# Mutating an antibody Fv against ArsD

The starting design is an antibody Fv that sits on its target mainly through CDR-H3, CDR-L1 and CDR-L2. The target is ArsD, an arsenite efflux transporter metallochaperone from an unclassified Clostridium. Every structure and effect described here comes from computational prediction, with nothing measured.

Target sequence: MISVEIFETVTCCSGGLDKELLRVSSAINNLKQEGIAITRHNLSKDPQAFIDNKIINEYIQANGIEDLPITIVNDKIVKLDQYPTLSDFSEWFEITIDASSEESSGEGCSCGCK

Starting design: VH: QVQLQQSGPGLVKPSQTLSLTCTVAGGSISSSNYYWSWIRQPAGKGLEWIGRIYYSGSTDYNPSLKSRVTISVDTSKNQFSLRLSSVTAEDTAVYYCARDRYIRKDNIYYMDVWGKGTTVTVSS VL: AIRMTQSPSSLSASVGDRVTITCQASQDIDVAFNWYQQKPGKAPKLLIYVVVFLATGVPSRFSGSGFGTDFTFTISSLQPEDIATYYCQQTYSDVPTFGQGTKLEIK

Predicted structure:
Amino acid sequence: MISVEIFETVTCCSGGLDKELLRVSSAINNLKQEGIAITRHNLSKDPQAFIDNKIINEYIQANGIEDLPITIVNDKIVKLDQYPTLSDFSEWFEITIDASSEESSGEGCSCGCK
Amino acid sequence: QVQLQQSGPGLVKPSQTLSLTCTVAGGSISSSNYYWSWIRQPAGKGLEWIGRIYYSGSTDYNPSLKSRVTISVDTSKNQFSLRLSSVTAEDTAVYYCARDRYIRKDNIYYMDVWGKGTTVTVSS
Amino acid sequence: AIRMTQSPSSLSASVGDRVTITCQASQDIDVAFNWYQQKPGKAPKLLIYVVVFLATGVPSRFSGSGFGTDFTFTISSLQPEDIATYYCQQTYSDVPTFGQGTKLEIK
Repeated sequence: MISVEIFETVTCCSGGLDKELLRVSSAINNLKQEGIAITRHNLSKDPQAFIDNKIINEYIQANGIEDLPITIVNDKIVKLDQYPTLSDFSEWFEITIDASSEESSGEGCSCGCK
Repeated sequence: QVQLQQSGPGLVKPSQTLSLTCTVAGGSISSSNYYWSWIRQPAGKGLEWIGRIYYSGSTDYNPSLKSRVTISVDTSKNQFSLRLSSVTAEDTAVYYCARDRYIRKDNIYYMDVWGKGTTVTVSS
Repeated sequence: AIRMTQSPSSLSASVGDRVTITCQASQDIDVAFNWYQQKPGKAPKLLIYVVVFLATGVPSRFSGSGFGTDFTFTISSLQPEDIATYYCQQTYSDVPTFGQGTKLEIK
């Protein structure tokens, strides 16, 4: 079973990042409905996860937090400072993912940002 | 390894302008990764943020001090400065400069390097 | 302005004790929250940034937790060199504010 974990901040308001976040959340929700386990750890909701995961904790101790979002596949860092693409998911899970548009049902950005 | 070197007079008369300078050693003040901040601490009291400056010259000030405060940056000298006008005895404190690490995409700040402080006494 | 209220204002503890300091924000500040240590006669020093992450060189006996409005700082086993005043800080607003400080002494 391939394990994918995404460690992320959700901050409002770089315009391009907001769109990427919505697209990734939709893709993850679709994969979950296919029985594929992708875990997301949001710093604002679960900062303890960033300490409890030894790989992320050691990475952050050495490099700080500016490379978030970080993706771990089977306990190995495979993405820094970007979310996975549909191609990444296809490759990791050895499946074909339909790129058709879907309405986002994932967590959206609710801006009170500076 | 970055260090902040503070300079400026320790004694200022009431109604005069307090002027302090902080020099960045071992790194560049011209960085999109940092703001440059001033903080003060009256003897036996807590920390009060005064303001900060980005290397472009953009500033944020504490509203309680804004009418009297100017923070400036001189990138050619790798320095930033504090001017506080019309001082009174209430401005007596230790003044610190600090490097304020800024992570733009997350709007996160933390002061990861501090100067040693300058004790400023306002006395007639 | 966002007020940061620390508890307790002072405490005494013995070497080896677990020490807990809390900080409450007057509104939700997400994770824009830091802890600083100020030893007597010295400048403040960053201990913990973004609620949980230890600054470089900070011993693992220090930890932070919390979210939203309620934040906790813990020393798992107090050492003599931990005598200091500890300050929390929010950076959520464009006017950062500090807590009033917690003075920690050794019995």

Numbering runs sequentially along each chain, without an antibody scheme. Heavy-chain R101 forms a salt bridge with target E66, while heavy-chain K105 pairs with target D81 and hydrogen bonds to the target backbone at E66 and L68. Light-chain V50, V52 and F53 cover a hydrophobic target patch comprising L43, P47, F50, I51, I60 and I65. Light-chain D30 and V31 meet target S44.

## Step 1: light-chain Y92G

Light-chain Y92G is predicted to be strongly deleterious. This CDR-L3 tyrosine only grazes target K114, yet the mutant cannot be placed reliably on the target. So slight a contact does not explain the loss; replacing a ring with flexible glycine may unsettle the loop.

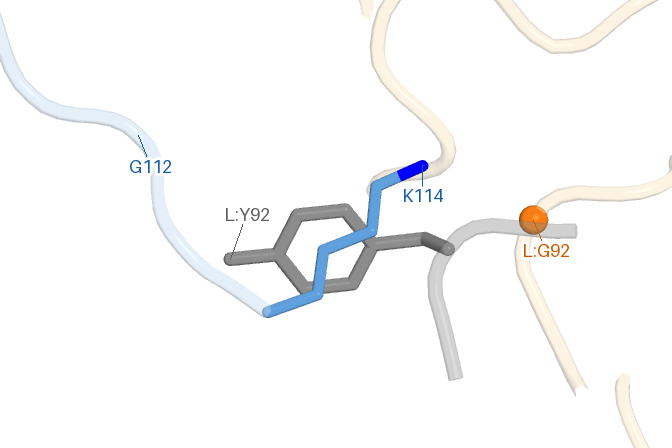
Light-chain Y92G near target G112 and K114, with the old side chain gray, the new one orange and target residues blue. Throughout, dashed lines are the polar contacts of just the one model drawn; some don't hold up in repeat predictions, and the text doesn't count them.

## Step 2: light-chain F53Y

Predicted binding is sharply reduced by light-chain F53Y. The CDR-L2 phenylalanine nestles among target L43, F50, I51, I60 and I65, whereas tyrosine yields no dependable binding mode. Its extra hydroxyl probably crowds this patch or is costly to bury there.

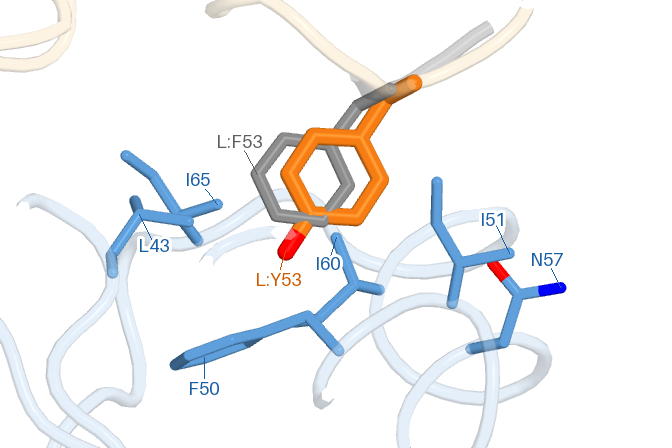
Light-chain F53Y with target L43, F50, I51, N57, I60 and I65.

## Step 3: heavy-chain R101Y

Heavy-chain R101Y is predicted to destabilize the complex severely. Neutral tyrosine cannot reproduce the salt bridge from this CDR-H3 arginine to target E66, and the Fv's placement becomes uncertain. Lost charge is a likely cause, though the ring may also fit poorly.

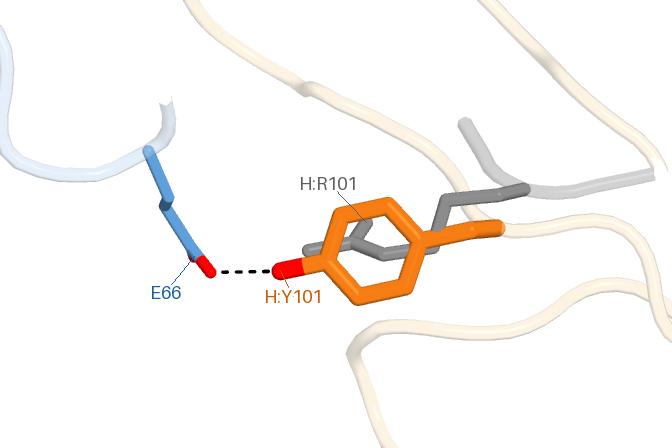
Heavy-chain R101Y beside target E66.

## Step 4: heavy-chain D106F

Heavy-chain D106F is predicted to strengthen binding and becomes the current lead. The CDR-H3 aspartate hydrogen bonds to target T9 and rests against it. Phenylalanine gives up that bond but contacts target T9, I65 and L68, and light-chain Y92 now settles against target K114. Covering nonpolar surface appears to be worth more here than the polar contact.

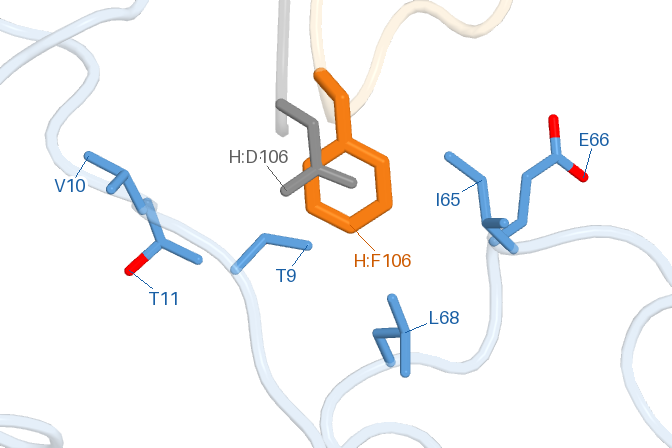
Heavy-chain D106F among target T9, V10, T11, I65, E66 and L68.

## Step 5: heavy-chain S56T

Heavy-chain S56T is predicted to be neutral and is not kept. Neither small hydroxyl side chain engages the target consistently from this CDR-H2 position. A salt bridge appears elsewhere, between light-chain D94 and target K114, without evident benefit.

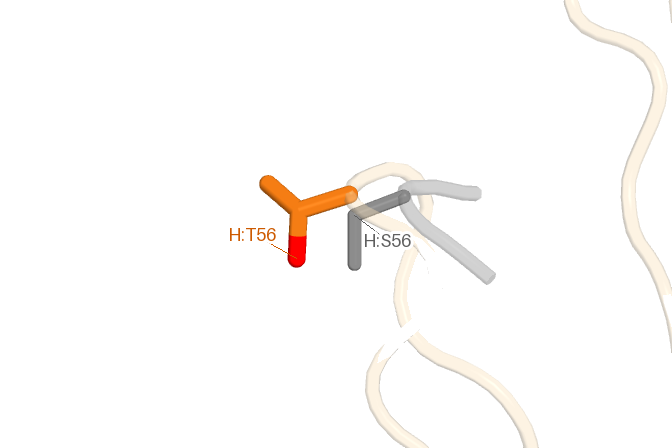
Heavy-chain S56T, with no target residue near enough to draw.

## Step 6: heavy-chain N107D + light-chain A32E

With heavy-chain N107D + light-chain A32E, predicted binding is essentially unchanged. CDR-H3 position 107 only brushes target K114 in either form. In CDR-L1, glutamate forms a salt bridge with that lysine, where alanine has no lasting contact. Target K114 ends the chain and may be too mobile to provide an anchor. Neither mutation is retained.

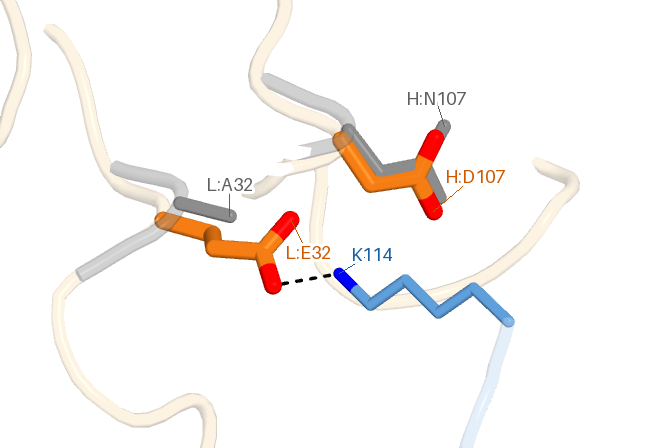
Heavy-chain N107D + light-chain A32E around target K114.

## Step 7: light-chain V52S

Light-chain V52S is predicted to weaken binding greatly. The CDR-L2 valine lies against target P47 and I51, and with serine no convincing complex emerges. A smaller, polar side chain is presumably a poor partner for those nonpolar residues.

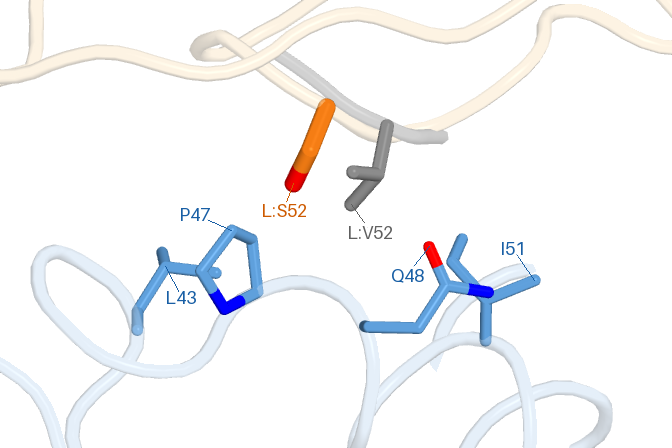
Light-chain V52S facing target L43, P47, Q48 and I51.

## Step 8: light-chain A32E + Y92W

The predicted effect of light-chain A32E + Y92W is neutral, so the current lead stands. Glutamate again adds a salt bridge to target K114, while tryptophan loses most of the tyrosine's contact with it. Light-chain T91 gains a backbone hydrogen bond to the same lysine, and light-chain D30 and V50 gain packing against target S44 and L43, respectively. Extra contacts need not add up to a better interface.

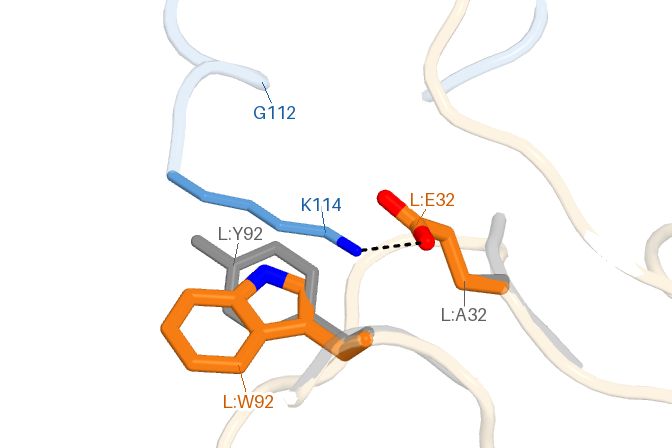
Light-chain A32E + Y92W near target G112 and K114.

## Step 9: light-chain V50S

Light-chain V50S leaves predicted binding about the same and is set aside. In the current lead, this CDR-L2 valine leans on target I65, which serine hardly reaches. Packing also lapses between light-chain F53 and target I51, and between light-chain Y92 and target K114. Serine is thus tolerated here, unlike at light-chain position 52.

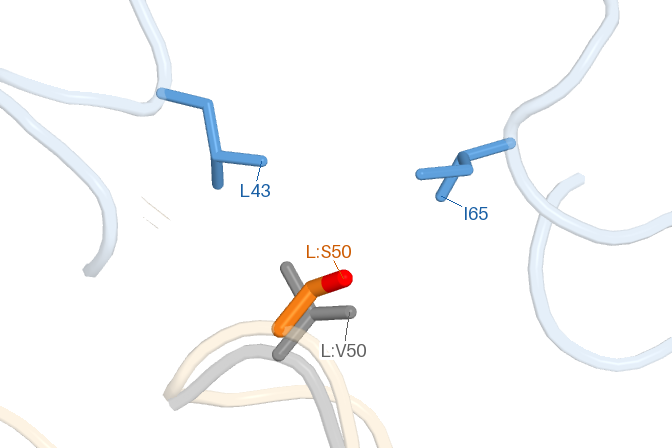
Light-chain V50S with target L43 and I65.

## Step 10: heavy-chain N107E + light-chain V50F

Together, heavy-chain N107E + light-chain V50F are predicted to be highly deleterious. Beforehand, the asparagine skims target K114 and the valine contacts target I65; afterward, the arrangement is too uncertain to read. Phenylalanine might overcrowd the hydrophobic patch, but its effect cannot be separated from the glutamate's.

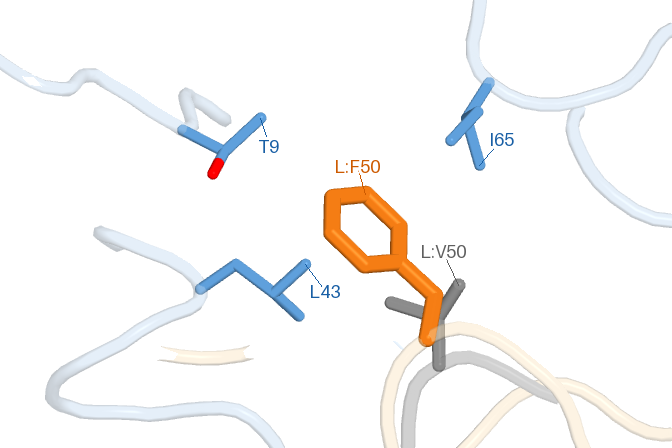
Light-chain V50F near target T9, L43 and I65.

## Step 11: light-chain V51F

Light-chain V51F is predicted to have a neutral effect and is not carried forward. In CDR-L2, phenylalanine turns a marginal contact with target P47 into packing against target L43 and P47. Meanwhile, light-chain D30 loses its hydrogen bond to target S44, so the gain and loss may cancel.

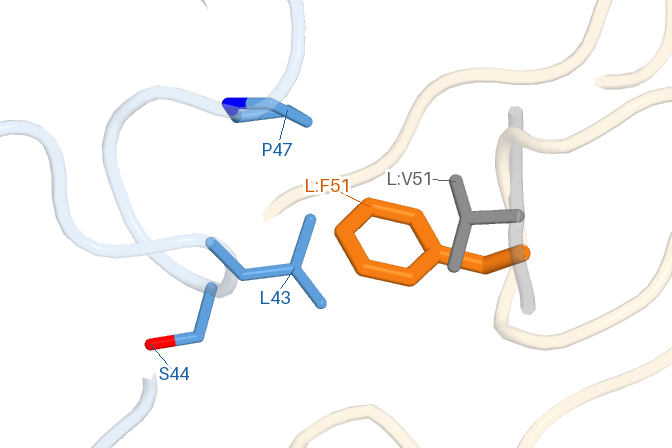
Light-chain V51F alongside target L43, S44 and P47.

## Step 12: light-chain V52N

A large drop in predicted binding follows light-chain V52N. Valine's packing against target P47 and I51 gives way to a complex with no reliable geometry. Asparagine is closer to valine in size than serine is, which suggests that nonpolar character or branched shape matters beyond bulk.

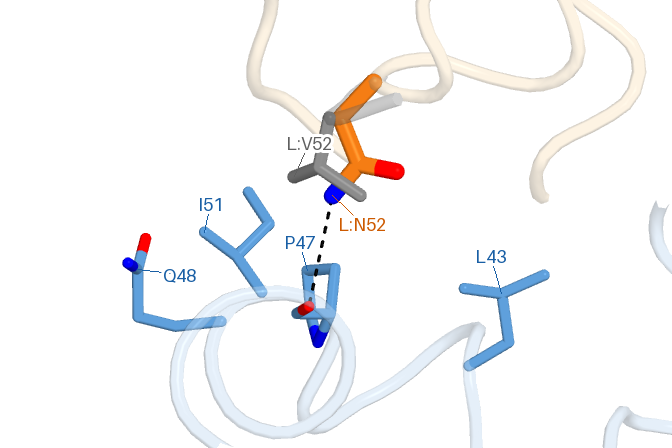
Light-chain V52N with target L43, P47, Q48 and I51.

## Step 13: heavy-chain R101K + I103V + Y110W

Heavy-chain R101K + I103V + Y110W is predicted to stabilize the complex, and all three CDR-H3 mutations join the current lead. Lysine preserves the salt bridge to target E66. Valine keeps isoleucine's contact with target E66 but loses that with I65, while tryptophan reaches target I65 from a position that had no consistent contact. The larger ring plausibly helps, although no single mutation can be credited.

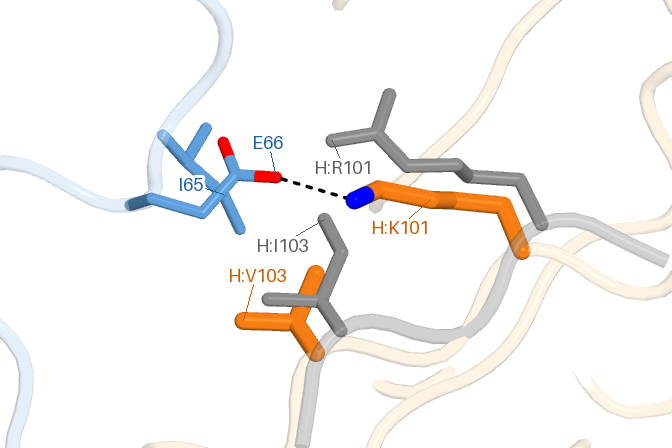
Heavy-chain R101K + I103V beside target I65 and E66.

## Step 14: light-chain V31H + L54S

Predicted binding is reduced with light-chain V31H + L54S, and the pair is dropped. In CDR-L1, histidine retains valine's packing against target L43 and S44, adds target T9, and hydrogen bonds to T9 and S44. CDR-L2 position 54 scarcely meets target Q61 either way. Light-chain V50 and V51 also gain contacts with target L43 and P47, respectively. These gains do not explain the decline; burying histidine or losing leucine's support of the loop could be responsible.

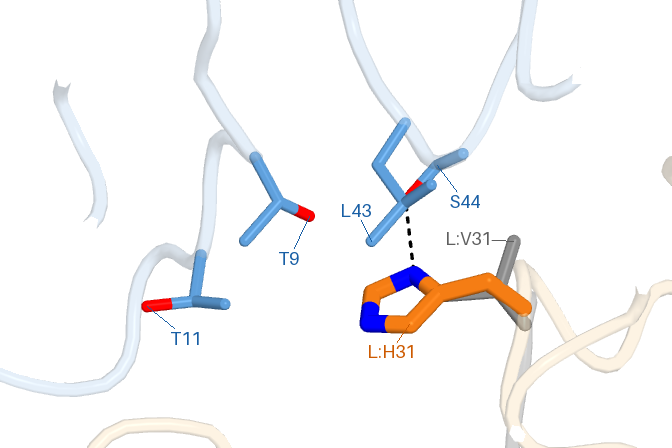
Light-chain V31H among target T9, T11, L43 and S44.

## Step 15: heavy-chain Y102W + I108M

Heavy-chain Y102W + I108M is predicted to be beneficial, and both CDR-H3 mutations are kept. Neither ring at position 102 holds a target contact, and position 108 stays at the fringe of target I65. Elsewhere, heavy-chain V103 gains packing against target I65, as does light-chain V50 against target L43. The pair may act indirectly by adjusting the loop's shape.

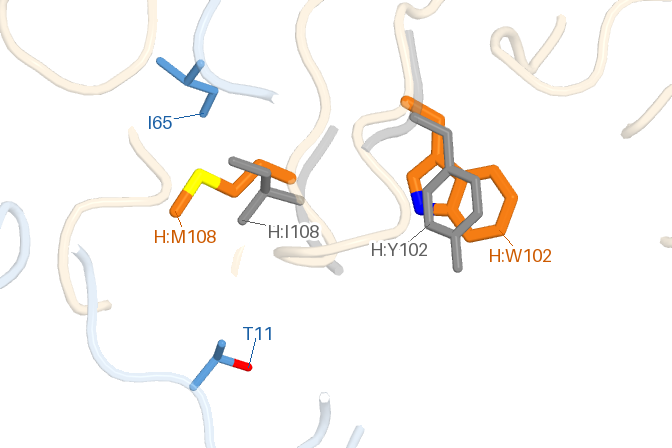
Heavy-chain Y102W + I108M near target T11 and I65.

## The final design and what the target favors

The best design overall comes from step 15 and carries heavy-chain R101K + Y102W + I103V + D106F + I108M + Y110W, with the original light chain. Its predicted binding is much improved over the start, and its interface is modelled with confidence.

Final design: VH: QVQLQQSGPGLVKPSQTLSLTCTVAGGSISSSNYYWSWIRQPAGKGLEWIGRIYYSGSTDYNPSLKSRVTISVDTSKNQFSLRLSSVTAEDTAVYYCARDKWVRKFNMYWMDVWGKGTTVTVSS VL: AIRMTQSPSSLSASVGDRVTITCQASQDIDVAFNWYQQKPGKAPKLLIYVVVFLATGVPSRFSGSGFGTDFTFTISSLQPEDIATYYCQQTYSDVPTFGQGTKLEIK

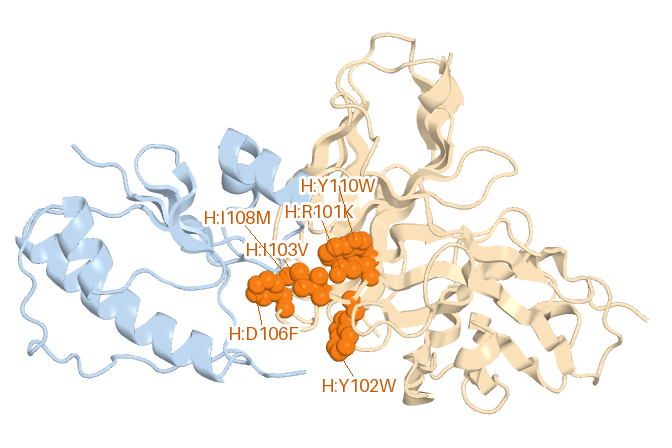
The whole final complex, with the target pale blue, the binder pale orange and side chains that differ from the start as orange spheres.

The predictions favor a CDR-H3 that combines positive charge with hydrophobic coverage. Heavy-chain position 101 suits lysine or arginine opposite target E66, and heavy-chain K105, never varied, retains its bonds to target D81 and the nearby backbone. Phenylalanine at heavy-chain 106, spanning target T9, I65 and L68, is the only individually isolated gain. Heavy-chain V103 and W110 also cover target I65, but arrive as part of a group.

On the light chain, the predictions favor keeping nonpolar V52 and F53 on the target patch around I51. They argue against polar replacements there, glycine at light-chain 92, tyrosine at heavy-chain 101, and the pairs heavy-chain N107E + light-chain V50F and light-chain V31H + L54S. Added salt bridges to target K114 bring no predicted advantage.